Case study: a two-helix minibinder against a bacterial aldolase

The target is 4-hydroxy-4-methyl-2-oxoglutarate aldolase from Bacteria; the sequence used may be a single domain of it.

Target sequence: MSGFSTADIIDAHLTSGFIQSCDIQFRQFGGKASFSGPISTVKCYQDNVLIKKMLSEPGNGAVLVVDGGGSLRSALLGDLIGGLAVKNGWAGVIIWGAVRDTIALKGLNVGIKAIGSNPQRSSKAGAGDMDLPITFGNATFVPGGWVYSDDDGVLSSTRKLI

Starting binder sequence: SDLTIPEQRALYFALLIRMAGALERNRRNAERGDDSEAAREDRRQFARDSAAALELADELIDGGFD

Structures and outcomes alike are computed, not measured: each change in binding reflects how favorably a structure prediction model rates the interface of that variant.

Trial 1. The mutation is Leu23Val, in helix 1 of the binder. Predicted affinity is far lower than that of the starting design, which remains the current lead. In that design, binder Leu23 packs against Gly31, Gly107 and Asn109 of the target, a shallow patch with little side chain of its own. Valine is also hydrophobic but one carbon shorter, so it may fill this patch less well. The model gives no trustworthy placement for the variant, so its new contacts cannot be read, and the explanation remains an inference from size alone.

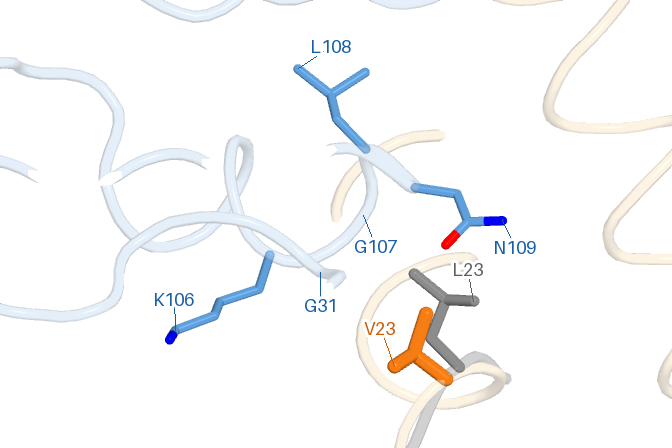
Leu23Val, with the old side chain in gray, the new one in orange and target residues Gly31, Lys106, Gly107, Leu108 and Asn109 in blue; the variant is laid onto the earlier design's pose. These views use one predicted model apiece and draw its polar contacts as dashes; the description keeps to bonds found in a majority of the models.

Trial 2. Here the mutation is Tyr12Asp, also in helix 1. The predicted effect is strongly negative, and the starting design is still the current lead. Binder Tyr12 does two jobs there: its side chain hydrogen-bonds to the backbone of target Asp79, and its ring packs on Asp79 and Leu80. Aspartate is small and has no ring, so the broad contact with Leu80 is probably lost, which is a likely reason for the drop. The variant's pose is too uncertain to show what, if anything, takes its place.

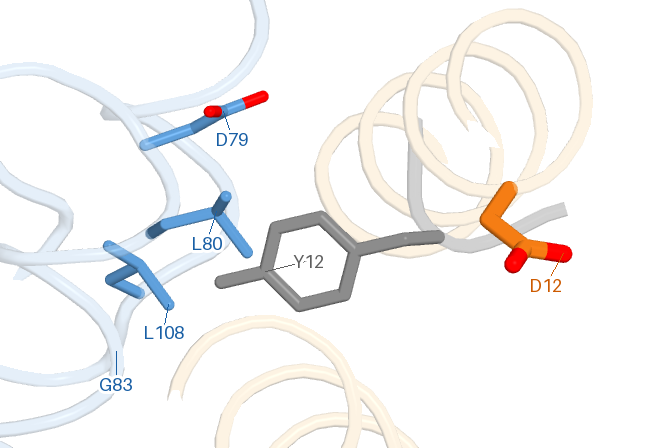
Tyr12Asp, laid onto the earlier design's pose, with target residues Asp79, Leu80, Gly83 and Leu108.

Trial 3. The mutation Leu16Met falls one helical turn after Tyr12 in helix 1. Predicted affinity is far lower, and the starting design stays in place as the current lead. Binder Leu16 packs against Ala104 and Leu108 of the target, a small, greasy surface. Methionine keeps the hydrophobic character and much of the bulk but swaps a branched side chain for a long, flexible one. The difference in shape may matter here, although the size of the fall is surprising for so mild a change. The model settles on no reliable pose, so the contacts cannot confirm the idea.

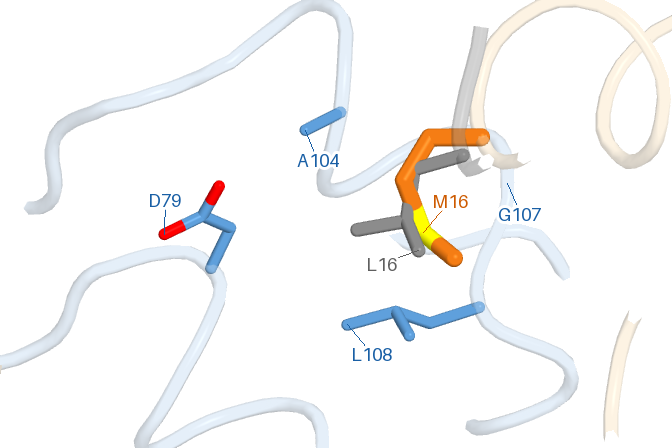
Leu16Met, with target residues Asp79, Ala104, Gly107 and Leu108.

Trial 4. Gly64Asp is a mutation in the loop that follows helix 2, near the end of the binder chain. Predicted affinity is higher, and the variant becomes the current lead. Gly64, having no side chain, makes no steady contact with the target. Asp64 forms a salt bridge with target Arg121, and this pairing of opposite charges is the plainest candidate for the gain. Other contacts appear nearby as well: the backbone of binder Ile61 hydrogen-bonds to target Lys52, Ile61 also packs on that lysine, and binder Asp66 hydrogen-bonds to target Asn48. The contribution of each cannot be separated.

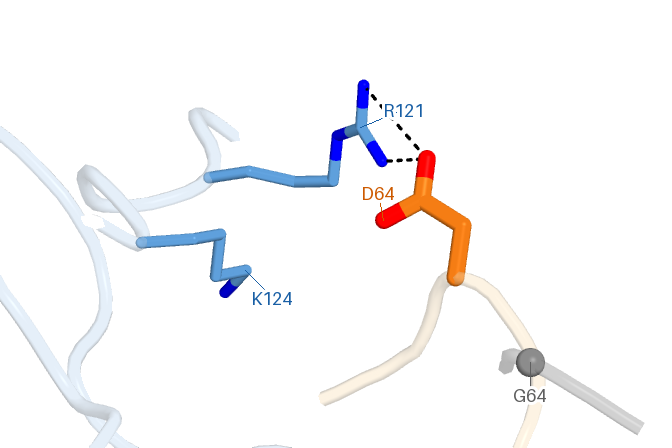
Gly64Asp, with the old binder laid onto the new pose and target residues Arg121 and Lys124.

Trial 5. The mutation is Ser50Gln, in helix 2, made in the lead that carries Asp64. The predicted effect is positive, and Gln50 is carried forward in the new current lead. Ser50 has no steady contact with the target. Glutamine is longer and still polar, and it just reaches target residues Val86 and Asn109, with only marginal contact at each. The extra length may help at the edge of the interface, but contacts this faint do not really account for the improvement.

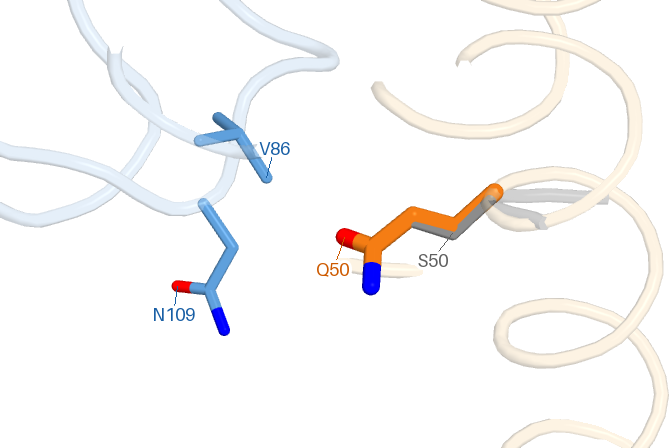
Ser50Gln, with target residues Val86 and Asn109.

Trial 6. Leu16Tyr is a second mutation at position 16 of helix 1. Predicted affinity falls far below that of the current lead, which is kept with Leu16 in place. As before, this leucine packs against target residues Ala104 and Leu108. Tyrosine is much larger and brings a polar hydroxyl group. With methionine also predicted to do badly here, the common thread may be a close fit around leucine's particular shape. No dependable pose emerges for the tyrosine variant, so where the ring would go is unknown.

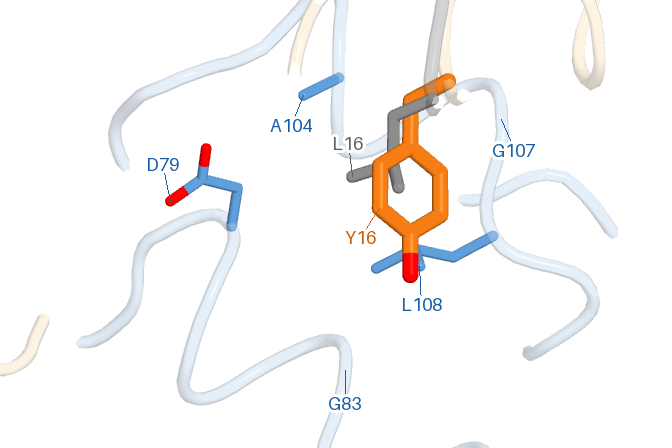
Leu16Tyr, with target residues Asp79, Gly83, Ala104, Gly107 and Leu108.

Trial 7. The mutation Phe46Trp enlarges an aromatic side chain in helix 2 of the binder. The predicted effect is strongly negative, and the current lead keeps Phe46. Both residues pack on the same target residue, Asn109: phenylalanine before, tryptophan after. On paper the contact survives, so the contacts do not explain the result. Tryptophan's greater bulk may strain its surroundings, but nothing in the listed interactions shows this directly. The trial is a useful reminder that keeping a contact is not the same as keeping its predicted value.

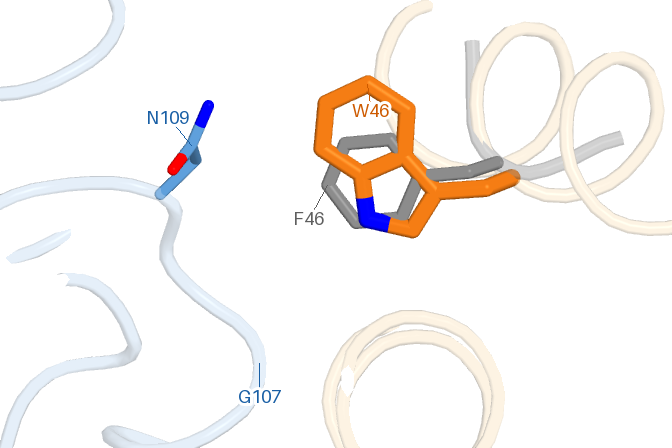
Phe46Trp, with target residues Gly107 and Asn109.

Trial 8. Ala57Leu is a mutation in helix 2, on the face turned toward the target. Predicted affinity is higher, and this variant, with Asp64, Gln50 and now Leu57, becomes the current lead. Ala57 only grazes target Leu80. Leu57 packs on Leu80, Gly83, Leu84 and Lys87, turning a marginal touch into broad hydrophobic contact, which probably underlies much of the gain. Elsewhere, binder Arg9 gains a salt bridge with target Asp101, while binder Asp58 loses its packing against Lys87, though it keeps its salt bridge with that lysine.

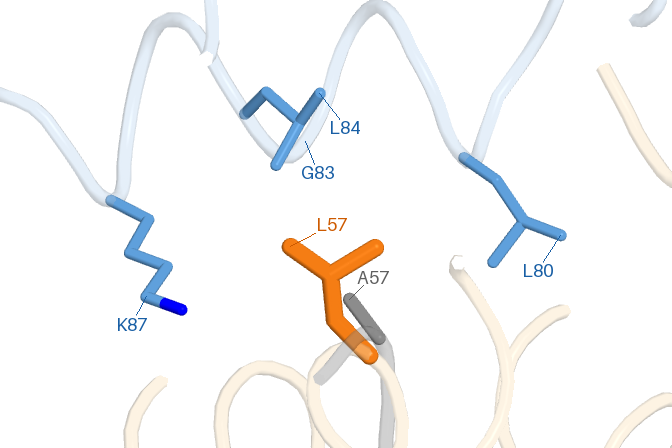
Ala57Leu, with target residues Leu80, Gly83, Leu84 and Lys87.

Trial 9. The mutation is Leu23His, back in helix 1. Predicted affinity is lower, and the current lead stands unchanged. In this lead, binder Leu23 packs on Gly107 and Asn109 of the target. The histidine side chain hydrogen-bonds to the backbone of target Gly31 and packs on Gly31 and Asn109, but contact with Gly107 is gone. A new hydrogen bond therefore does not make up for the change. The likely reason is that a polar ring suits this patch less well than leucine's compact hydrophobic side chain.

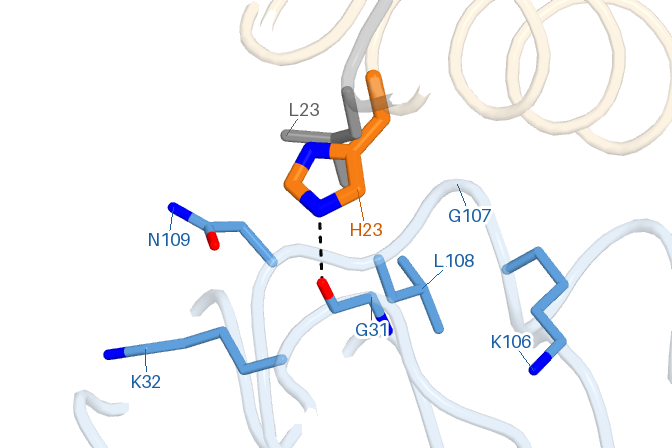
Leu23His, with target residues Gly31, Lys32, Lys106, Gly107, Leu108 and Asn109.

Trial 10. Leu54Lys puts a positive charge in the middle of helix 2. The predicted effect is strongly negative, and the current lead retains Leu54. There the leucine packs along target Lys87, resting against the carbon chain of that long side chain. After the mutation, binder Lys54 makes only fleeting contact with the same residue. Two positive charges would now lie close together, and their repulsion, along with the lost hydrophobic packing, is a reasonable explanation for the fall.

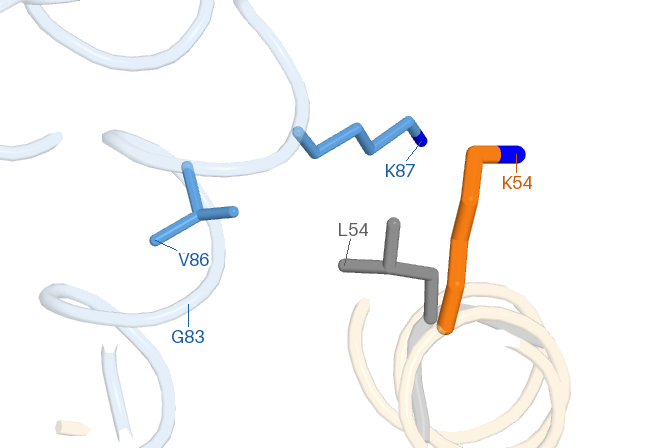
Leu54Lys, with target residues Gly83, Val86 and Lys87.

Trial 11. The mutation Gln50Glu, in helix 2, changes a neutral side chain into a negatively charged one of nearly the same size. Predicted affinity is essentially unchanged, so the current lead keeps Gln50. The glutamine only skims target Val86, whereas Glu50 packs on it more fully. That added contact brings no predicted benefit, perhaps because a charged group gains little from a hydrophobic neighbor such as valine. At this position, similar length appears to matter more than the presence of a charge.

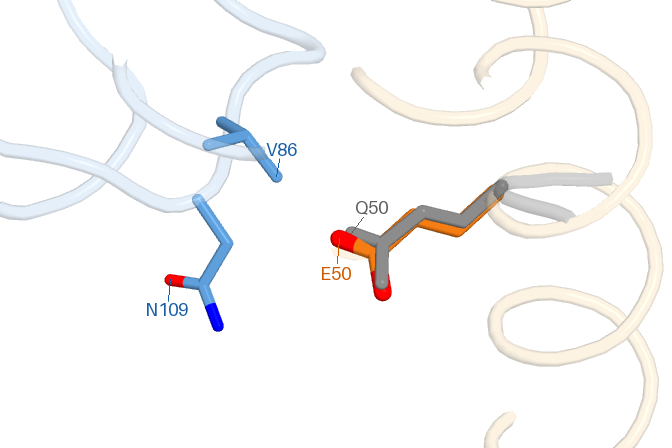
Gln50Glu, with target residues Val86 and Asn109.

Trial 12. Asp66Asn is a mutation at the last residue of the binder, and it removes a negative charge. The predicted effect is close to neutral, and the current lead is retained with Asp66. This aspartate forms salt bridges with Arg100, Arg121 and Lys124 of the target, hydrogen-bonds to Asn48, and pairs backbone to backbone with Gly78 and Ile81. Asn66 keeps all of those hydrogen bonds and packs on Arg100, but the salt bridges disappear. Binder Arg9 also shifts, losing its salt bridge with target Asp101 and packing on Leu80. The surviving hydrogen bonds may be enough to hold the chain end in place.

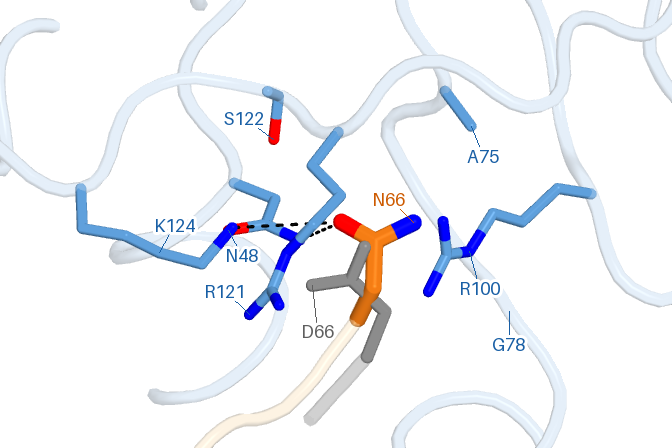
Asp66Asn, with target residues Asn48, Ala75, Gly78, Arg100, Arg121, Ser122 and Lys124.

Trial 13. The mutation is Asp58Ala, in helix 2. Predicted affinity is lower, and Asp58 stays in the current lead. In the lead it forms a salt bridge with target Lys87; alanine makes no steady contact with the target at all. Losing this opposite charge is the simplest explanation, but other changes come with it. Binder Arg9 loses its salt bridge with target Asp101, and binder Ile61 loses both its backbone hydrogen bond to Lys52 and its packing there. Binder Phe65 gains packing on target Leu84, evidently too little to compensate.

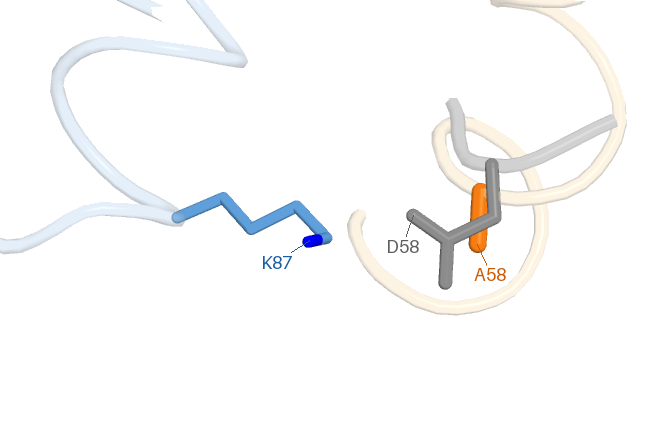
Asp58Ala, with target residue Lys87.

Trial 14. Leu16Lys is a further mutation at position 16 of helix 1. The predicted effect is strongly negative, and the current lead goes on with Leu16. The leucine's partners are target residues Ala104 and Leu108, neither of which offers a charge or a polar side chain to a lysine. Burying a positive charge there is a plausible cost. It cannot be the whole story at this position, since uncharged methionine also fares badly in the predictions. Once again the model offers no pose firm enough to interpret.

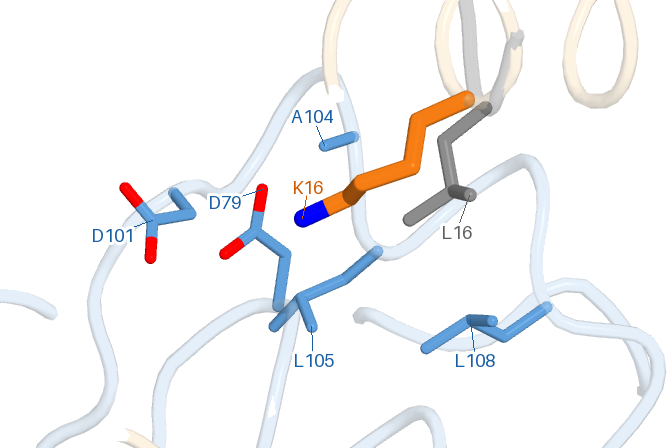
Leu16Lys, laid onto the earlier design's pose, with target residues Asp79, Asp101, Ala104, Leu105 and Leu108.

Trial 15. With the mutation Gln50Trp, a slim polar side chain in helix 2 gives way to the largest aromatic one. Predicted affinity is far lower, and Gln50 remains in the current lead. The glutamine makes only light contact with target Val86. A tryptophan might be expected to cover that valine better, but the variant has no credible pose in which to check. Its bulk may simply be too great for the space available, whereas the similarly sized glutamine and glutamate are both accommodated.

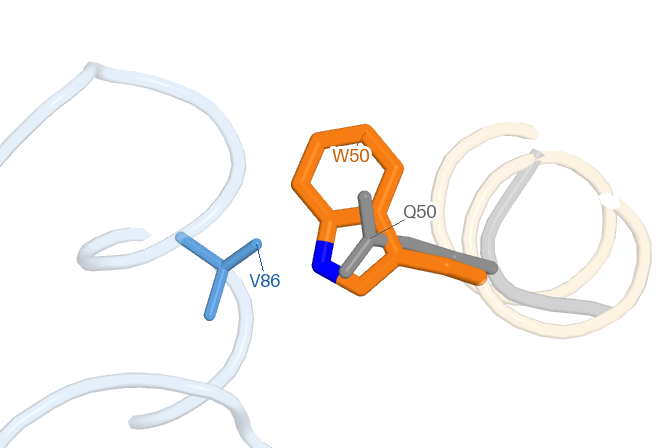
Gln50Trp, laid onto the earlier design's pose, with target residue Val86.

Trial 16. Phe13Arg is a mutation in helix 1, exchanging an aromatic ring for a long, positively charged side chain. Predicted affinity is about the same, and the current lead keeps Phe13. The phenylalanine packs on target Ala104. Arg13 gives up that contact and forms a salt bridge with target Asp101 instead. A hydrophobic contact seems to be traded for an attraction between opposite charges, with no clear net change. Position 13 thus appears able to serve the interface through either kind of chemistry.

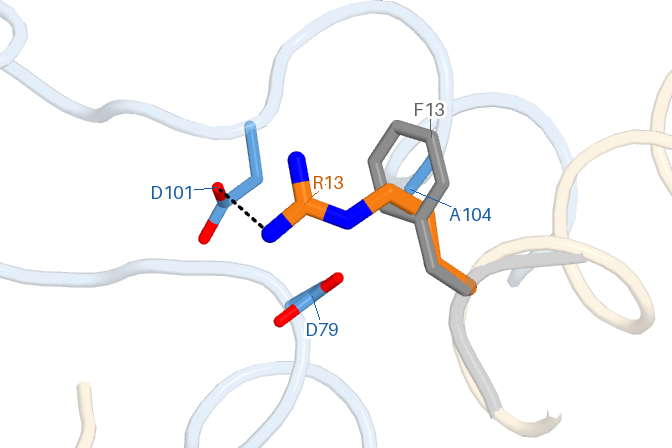
Phe13Arg, with target residues Asp79, Asp101 and Ala104.

Trial 17. The mutation Leu23Ala trims the helix 1 side chain at position 23 to a single carbon. Predicted affinity is lower, and the current lead holds with Leu23. Packing on target residues Gly107 and Asn109 is lost, and Ala23 only brushes Lys106. The smaller side chain probably leaves the patch underfilled. There are knock-on changes too: binder Arg9 loses its salt bridge with target Asp101, packs on Leu80 and comes near the like charge of Arg100, while binder Leu16 now packs on Asp79. The fall is smaller than valine's in the starting design, so size alone does not rank the variants.

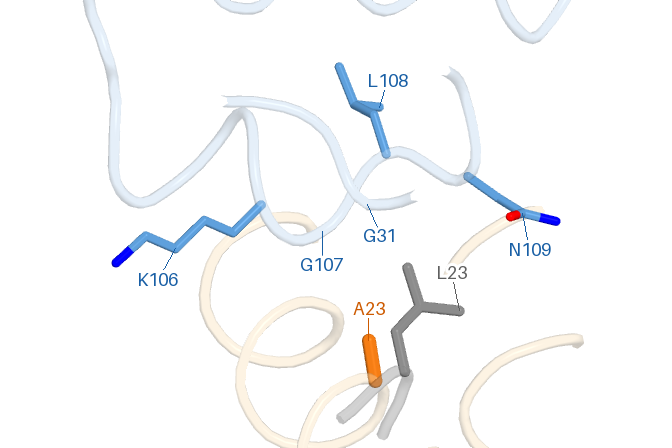
Leu23Ala, with target residues Gly31, Lys106, Gly107, Leu108 and Asn109.

Trial 18. Tyr12Arg is a second mutation at position 12 of helix 1. The predicted effect is strongly negative, and the current lead keeps its tyrosine. Tyr12 still hydrogen-bonds through its side chain to the backbone of target Asp79 and packs on Asp79 and Leu80. An arginine could in principle be drawn to the negative charge of Asp79, yet the prediction shows no benefit. Aspartate and arginine carry opposite charges and both do badly, which points to the missing aromatic ring as the shared problem. The arginine variant has no pose reliable enough to test this.

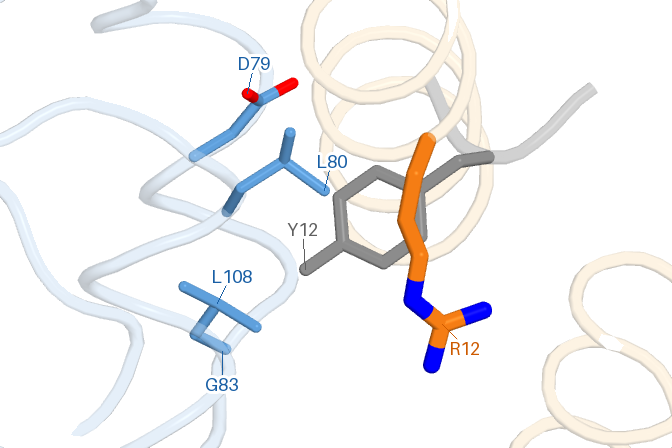
Tyr12Arg, laid onto the earlier design's pose, with target residues Asp79, Leu80, Gly83 and Leu108.

Trial 19. The mutation is Arg9His, near the start of helix 1. Predicted affinity is much the same, and the current lead is kept with Arg9. The arginine forms salt bridges with target residues Asp79 and Asp101. His9 is shorter; it hydrogen-bonds to Asp79 and packs on Leu80, but no longer reaches Asp101. The backbone of binder Phe65 also gains a hydrogen bond to target Lys124. The new contacts may offset the lost charge pairing, which would fit an outcome so close to neutral.

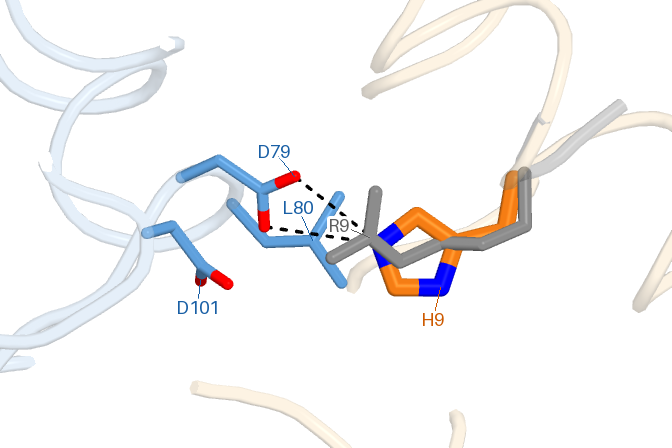
Arg9His, with target residues Asp79, Leu80 and Asp101.

The overall best design is the lead established in trial 8, which differs from the start by Ser50Gln, Ala57Leu and Gly64Asp. Its predicted affinity is far higher than that of the starting design.

Final binder sequence: SDLTIPEQRALYFALLIRMAGALERNRRNAERGDDSEAAREDRRQFARDQAAALELLDELIDGDFD

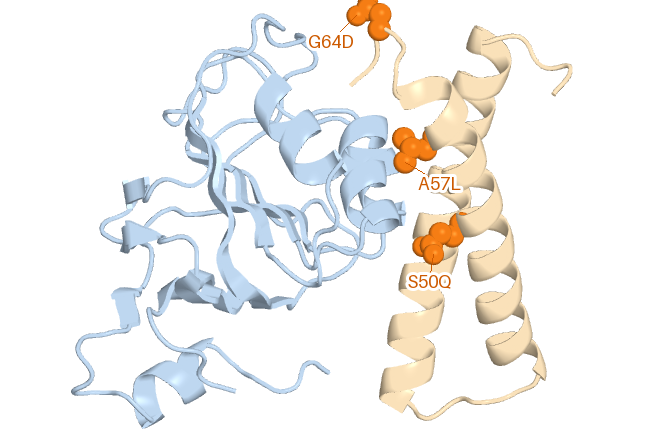
The whole final complex, with the target in pale blue, the binder in pale orange and the side chains at positions 50, 57 and 64 as orange spheres.

What this target wants from a binder

The predictions favor a hydrophobic core flanked by charges that complement the target's own. In helix 1, the core rests on Tyr12, Leu16 and Leu23. Position 12 favors an aromatic side chain over target Leu80, and neither charge tried there is tolerated. Position 16 favors leucine itself: methionine, tyrosine and lysine are all predicted to be far worse. Position 23 also favors leucine over valine, alanine or histidine, even when histidine adds a hydrogen bond.

In helix 2, leucine is favored at 54, against target Lys87, where lysine is strongly disfavored. Leucine at 57 is favored over alanine, covering Leu80, Gly83, Leu84 and Lys87. Position 50 accepts glutamine or glutamate but not tryptophan, and tryptophan is also a poor substitute for phenylalanine at 46, for reasons the contacts leave open.

Around this core, the target's basic residues favor acidic partners: Asp58 for Lys87, and Asp64 for Arg121, though other contacts changed alongside both. Charge is not decisive everywhere, since asparagine does about as well as aspartate at 66, where the hydrogen bonds persist. Positions 9 and 13 are similarly permissive, accepting histidine for arginine and arginine for phenylalanine.

The predictions therefore advise against placing charge or extra bulk in the tightly packed core, putting a positive charge beside Lys87, or counting a new contact as a gain in itself. Binder residues Ile17, Met19, Ala20, Leu60 and Ile61 also touch the target, but they were never varied, so their importance remains open.